Biochemist: How does a small helical binder grip a patch of cytochrome c6 made largely of alanines, valines, methionines and exposed loop backbone, with little charge to pair with?

The target is: MKTLLTILALTLVTLTTWLSTPAFAADIADGAKVFSANCAACHMGGGNVVMANKTLKKEALEQFGMNSADAIMYQVQNGKNAMPAFGGRLSEAQIENVAAYVLDQSSKNWAG

The starting minibinder is: DDEEEEEAATKFMQKMMELKRLAKAAGNSPKAIAVQREEARKIAKESDHVDKDKFEEFLDKFFAQ

A model of the two together, with the target as the first chain:
């Protein structure tokens, strides 16, 4: 009885830890550092110095189909036209983090 | 049109990367950077797609190591 309950309790604990993989939310603070180091030259304040109309403002992201983490990550990974690809220079985690930072800032209209 | 503006933006960035390469080849001295920044301003003046209000801040970051 005690041995079976001990085995069952240990099995439940181990199973729970394996089933309860932490859902890692993107690290927005790291995303801010990635953005400052790699993106801000062109995208400071959520703008776009090279193509003034294709900004990172919420309305522009919606207009250009870029208002999702997946869309932003794809373009950061692969580049587009004048925007360079970062897939060889940033890790997948850094790309996820900067995409989350952009969405967070766009929701705040890039305001302090 | 949109395709023409995107091609112009790509060519603009290619020119900007060459200016950065030239400054680096000259040792990134303040004088070498200043020469290439002036050339960048001439190119940007002819580029309708560039955000000219933010261009100086862009140059500060673009030529920094």
């Amino acid at each position: 009885m005690k041995t079976l309950l001990t085995i069952l309790a240990l099995t439940l604990v181990t199973l729970t830890t394996w089933l309860s993989t932490p859902a890692f939310a993107a690290d927005i603070a790291d995303g801010a550092k990635v953005f400052s180091a790699n993106c801000a030259a062109c995208h400071m304040g959520g703008g776009n110095v090279v193509m003034a109309n294709k900004t990172l403002k919420k309305e522009a992201l919606e207009q250009f189909g870029m208002n999702s983490a997946d869309a932003i990550m794809y373009q950061v990974q692969n580049g587009k036209n004048a925007m360079p690809a970062f897939g060889g220079r940033l890790s997948e985690a850094q790309i996820e983090n900067v995409a989350a930072y952009v969405l967070d800032q766009s929701s705040k209209n890039w305001a302090g | 049109d949109d395709e023409e503006e995107e091609e112009a933006a790509t060519k603009f960035m290619q020119k900007m990367m060459e200016l950065k390469r030239l400054a680096k080849a000259a040792g990134n001295s303040p004088k070498a950077i200043a020469v290439q920044r002036e050339e960048a301003r001439k190119i940007a003046k002819e580029s309708d797609h560039v955000d000219k209000d933010k261009f100086e801040e862009f140059l500060d970051k673009f030529f920094a190591q």

Structural biologist: By combining nonpolar contact with hydrogen bonds. All structures and binding effects here are computed from models, not measured. In the binder's first helix, E5, E6 and A9 lie against target M51, F12 and M13 cover target V50, and T10 meets target N81. Binder loop residues H49 and D51 hydrogen-bond to the target backbone. From the third helix, E57 and K61 reach target M44, while F58 rests on target A41, C42 and V49.

Biochemist: In round one, would the binder variant E5K/H49F/K54A/K61F bind more weakly than the start, or more strongly?

Structural biologist: More weakly, the models predict. F49 keeps the backbone hydrogen bond with target A52 but loses histidine's bond to target V50. F61 retains target A41 while giving up A40 and M44, and binder E6 and F12 lose packing too. The start remains the running best.

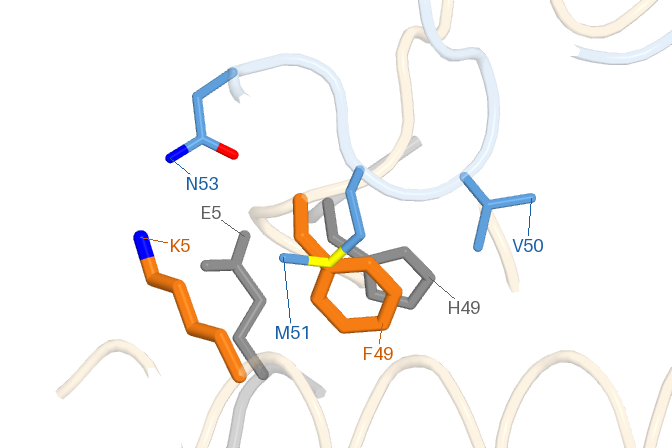
H49F and E5K near target V50, M51 and N53, with old side chains gray, new ones orange and target residues blue. Throughout, dashed lines are the polar contacts of just the one model drawn; a bond that most other predictions lack is treated as absent in the text.

Biochemist: Is F12R/K54R/F58R harmful or helpful to the complex?

Structural biologist: Very harmful, by prediction, with no reliable binding pose. Both phenylalanines lay against target valines, and charged arginines probably suit that nonpolar surface poorly.

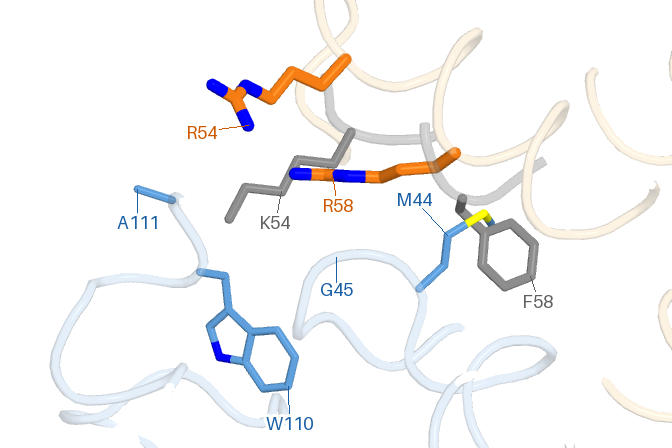
F58R and K54R with target M44, G45, W110 and A111, the old binder overlaid on the new pose.

Biochemist: True or false: E5Y/E6M/H49Y/D51L would favor binding.

Structural biologist: False; predicted binding falls sharply, and the new contacts are uncertain. Binder E6 made a salt bridge with target K54 and a hydrogen bond to target N81. Methionine cannot replace that carboxylate, which may contribute.

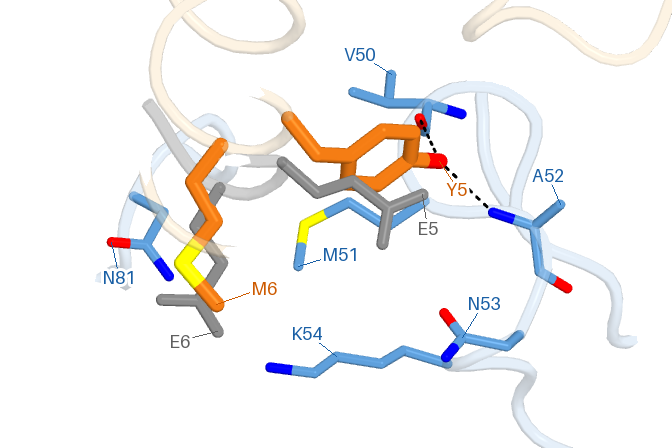
E6M and E5Y beside target M51, K54 and N81.

Biochemist: Is binding worse or better with A9H/F12L/V50W?

Structural biologist: Far worse in the models, which cannot place this binder reliably. Binder A9 sat against target M51, and binder V50 only grazed the target loop. Larger rings may crowd both spots, while leucine may cover target V50 less well than F12.

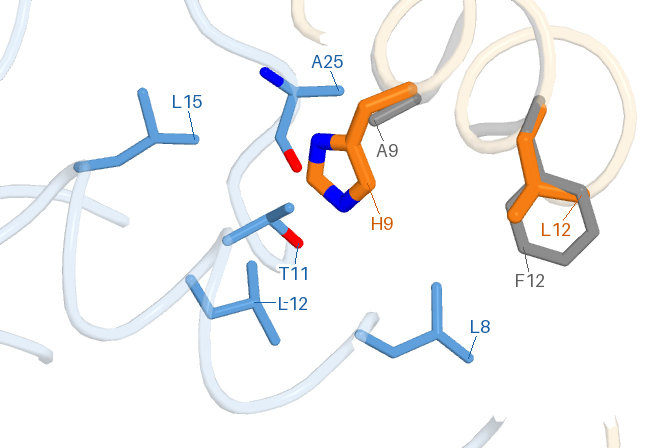
A9H and F12L with target L8, T11, L12 and L15, the old binder overlaid on the new pose.

Biochemist: Is F12M/M13R/F58W worse at binding than the running best?

Structural biologist: Yes, it is predicted to be much worse, without a settled pose. Binder M13 lay on target V50 and A82, where burying a charge would probably be costly, though both phenylalanines change as well.

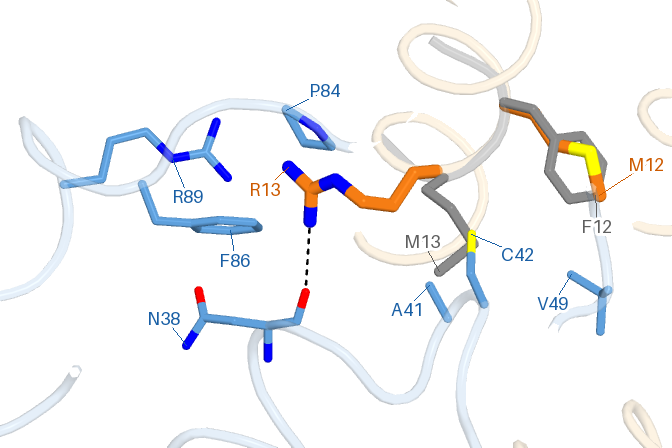
M13R and F12M with target A41, C42, V49 and P84, the old binder overlaid on the new pose.

Biochemist: Would E46K/S47Y/H49Q/E57K bind more weakly or more strongly?

Structural biologist: Much more weakly, by prediction. Binder E46 and S47 had no steady contacts, H49 bonded to the target loop, and E57 leaned on target M44. The charge reversals might matter, but with no trustworthy pose the cause stays open.

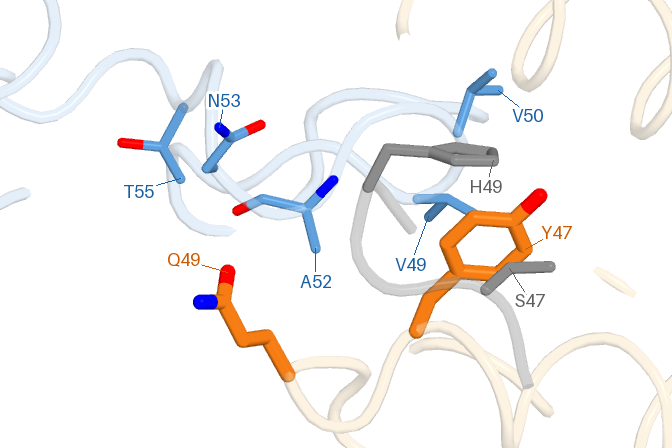
H49Q and S47Y with target V49, V50 and A52, the old binder overlaid on the new pose.

Biochemist: Does E5G/A9Q/F58L harm or help?

Structural biologist: It is expected to do great harm, and its placement is doubtful. Glycine tends to loosen helices, glutamine may crowd target M51, and leucine lacks the broad ring that covered target A41, C42 and V49.

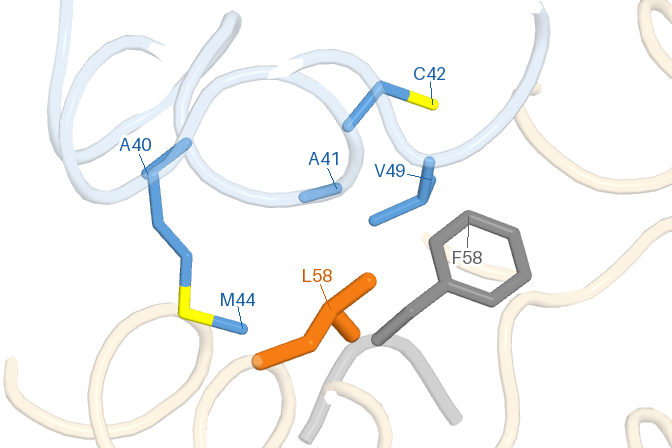
F58L beside target A41, C42 and V49.

Biochemist: True or false: E6K/T10S/H49Y/E57D would improve on the running best.

Structural biologist: False; modelled binding is far poorer, with no dependable interface. E6K puts a positive charge where glutamate paired with target K54, plausibly turning attraction into repulsion, although it is not tested alone.

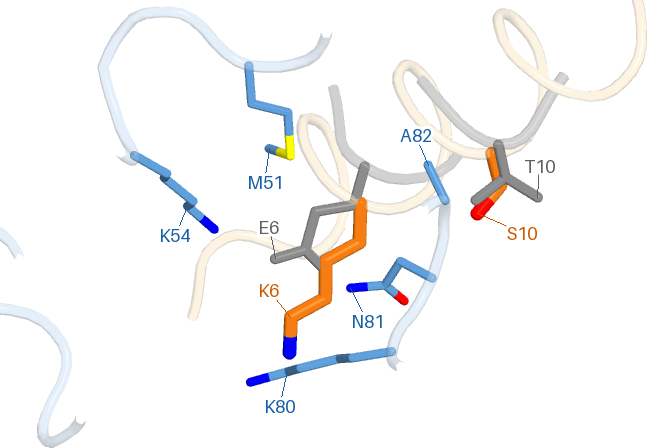
E6K and T10S near target K54, N81 and A82.

Biochemist: Does binding get worse or better with E6P/M13V/V50Y/D51F?

Structural biologist: Much worse, as computed, and the pose is unresolved. Proline removes the partner of target K54 and may distort the first helix. Valine also has less reach than M13 had toward target V50 and A82.

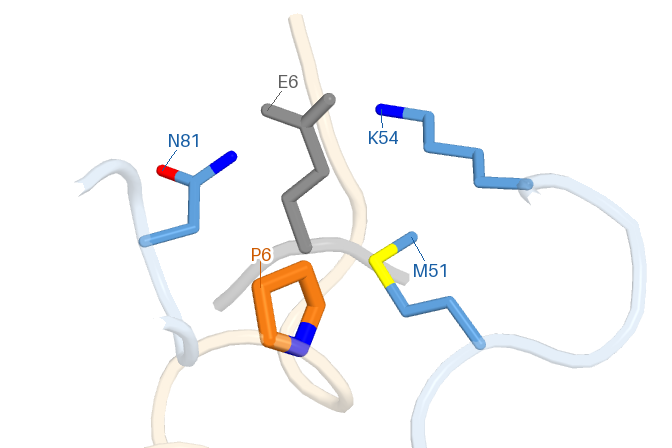
E6P near target M51, K54 and N81.

Biochemist: Is T10W/D51F/F58L/K61I a poorer binder than the running best?

Structural biologist: Yes, by a wide predicted margin, with no convincing pose. Large rings replace binder T10, beside target N81, and binder D51, against target V49 and A52. Crowding there, or losing the F58 ring, could be responsible.

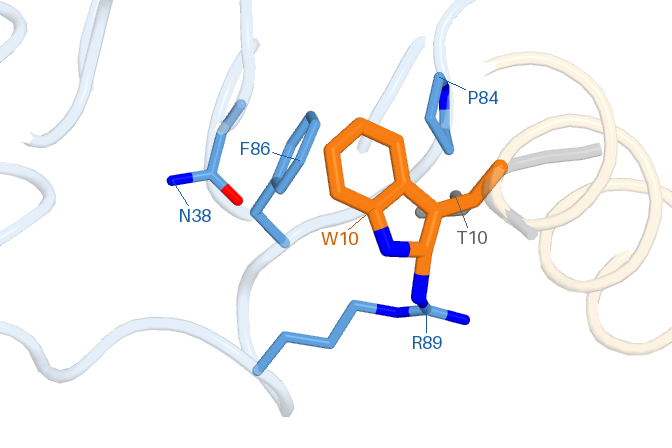
T10W with target N38, P84, F86 and R89, the old binder overlaid on the new pose.

Biochemist: Would A9F/T10Q/H49M/E57L weaken binding or strengthen it?

Structural biologist: Weaken it greatly, the models suggest, leaving the contacts uncertain. Phenylalanine may not fit where alanine met target M51, and methionine lacks the polar ring that binder H49 offered the target loop.

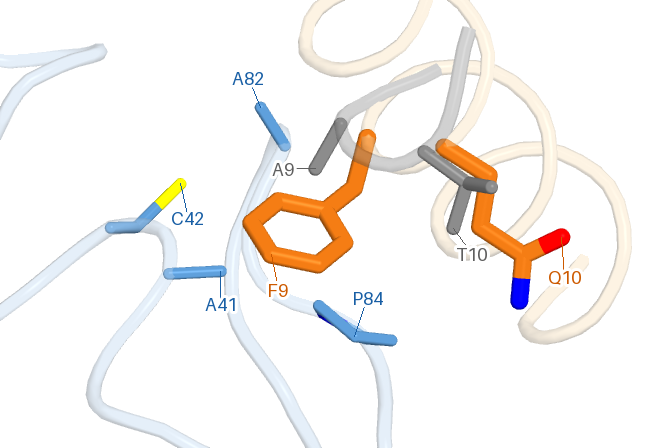
A9F and T10Q with target A41, C42, A82 and P84, the old binder overlaid on the new pose.

Biochemist: Is A9G/M13F/F55W/F58V harmful or helpful?

Structural biologist: Severely harmful in prediction, with no clear docking, so the start is still the running best. Glycine removes the methyl that touched target M51, and valine offers much less surface than F58. Binder position 9 may need a close fit, but the accompanying mutations blur that inference.

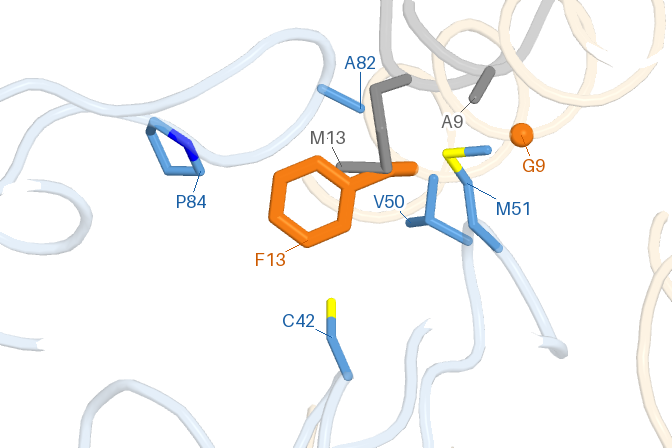
M13F and A9G near target V50, M51 and A82.

Biochemist: True or false: E5L/E7R/F55L would favor binding.

Structural biologist: True, by prediction, and it becomes the running best. The contacts don't readily explain why. L5 only brushes target M51, and neither R7 nor L55 steadily touches the target. Binder H49 gains packing against target M51 while binder E6 loses it.

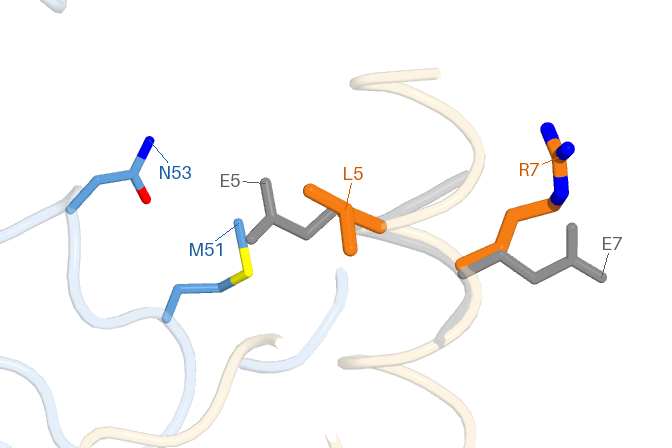
E5L and E7R with target M51 and N53.

Biochemist: On that background, is binding worse or better with T10V/K54N/K61I?

Structural biologist: Better, as modelled, and all three carry forward. V10 stays against target N81 but loses threonine's hydrogen bond to the backbone of target A82. I61 keeps target A41 but not M44, and N54 just skims target V49. Nonpolar side chains may be cheaper to bury here, but the contacts show no obvious gain.

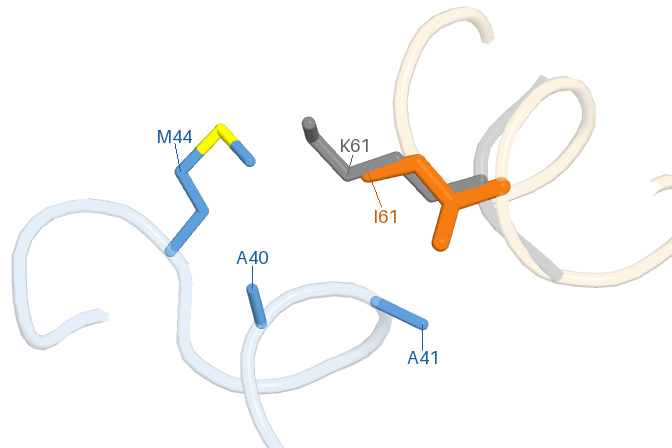
K61I beside target A40, A41 and M44.

Biochemist: Is L5I/H49I/F58Y worse than this running best?

Structural biologist: Yes, far worse in predicted binding, with no credible pose, so it is dropped. Tyrosine adds a hydroxyl where F58 met a nonpolar patch, and branched isoleucine may disturb the binder loop's pairing with target A52.

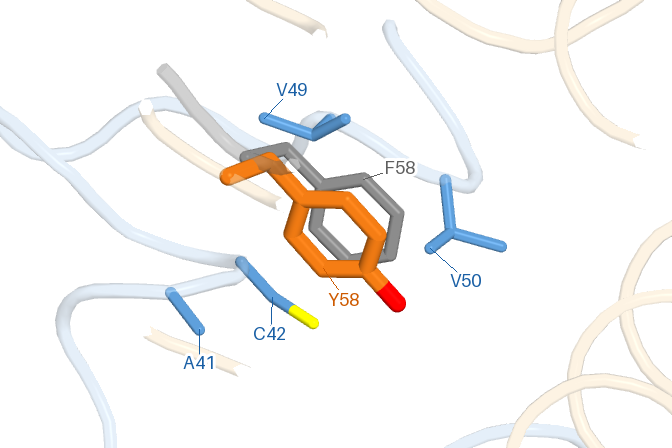
F58Y near target A41, C42, V49 and V50.

Biochemist: Would D2E/V35A/D48P/H49Q bind more weakly or more strongly?

Structural biologist: More strongly, the models predict, and it is kept. E2, a methylene longer than aspartate, forms a new salt bridge with target K54. Q49 loses the hydrogen bond to target V50 but keeps its contacts with target M51 and A52. Binder L5 and E6 now settle against target M51, while A35 and P48 make no steady target contact. The salt bridge is a plausible contributor, though no mutation is isolated.

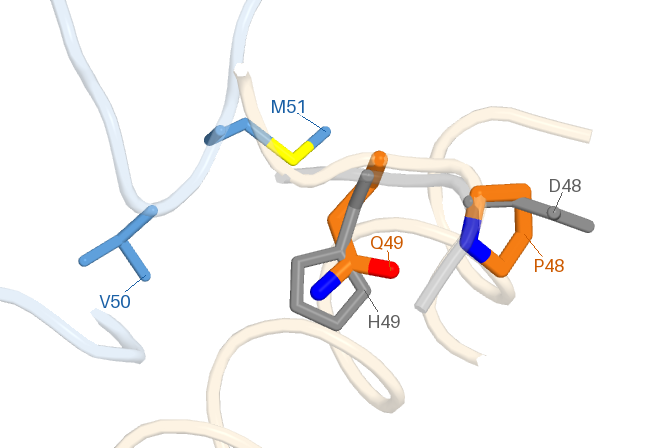
H49Q and D48P with target V50 and M51.

Biochemist: Which design comes out best overall?

Structural biologist: That one, combining E5L/E7R/F55L, T10V/K54N/K61I and D2E/V35A/D48P/H49Q. It is predicted to bind far better than the start, with a confidently modelled interface.

Its sequence is: DEEELERAAVKFMQKMMELKRLAKAAGNSPKAIAAQREEARKIAKESPQVDKDNLEEFLDIFFAQ

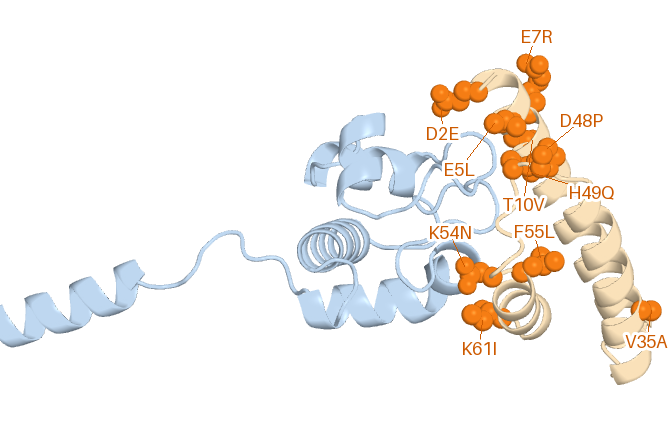
The whole final complex, target pale blue and binder pale orange, with side chains that differ from the start as orange spheres.

Biochemist: So what does this target want from a binder?

Structural biologist: Mutations come in groups here, so any rule is an inference: K61I and H49Q each appear in both an improved variant and a much poorer one.

The predictions favor a nonpolar center, with binder F58 on target A41, C42 and V49, binder F12 and M13 on target V50, and binder L5 and small A9 on target M51. Around it, they favor acidic E2 and E6 facing target K54, compact V10 against target N81 and A82, and the carbon chains of E57 and I61 along target M44. The binder loop should keep its backbone hydrogen bonds, from glutamine or histidine at 49 to target A52 and from D51 to target V49.

They disfavor every variant that replaces binder E6, A9, F12, M13, D51, E57 or F58. That argues against putting charge in the nonpolar center, resizing its closely fitted side chains, crowding the loop with aromatic rings, or removing the acid at binder position 6.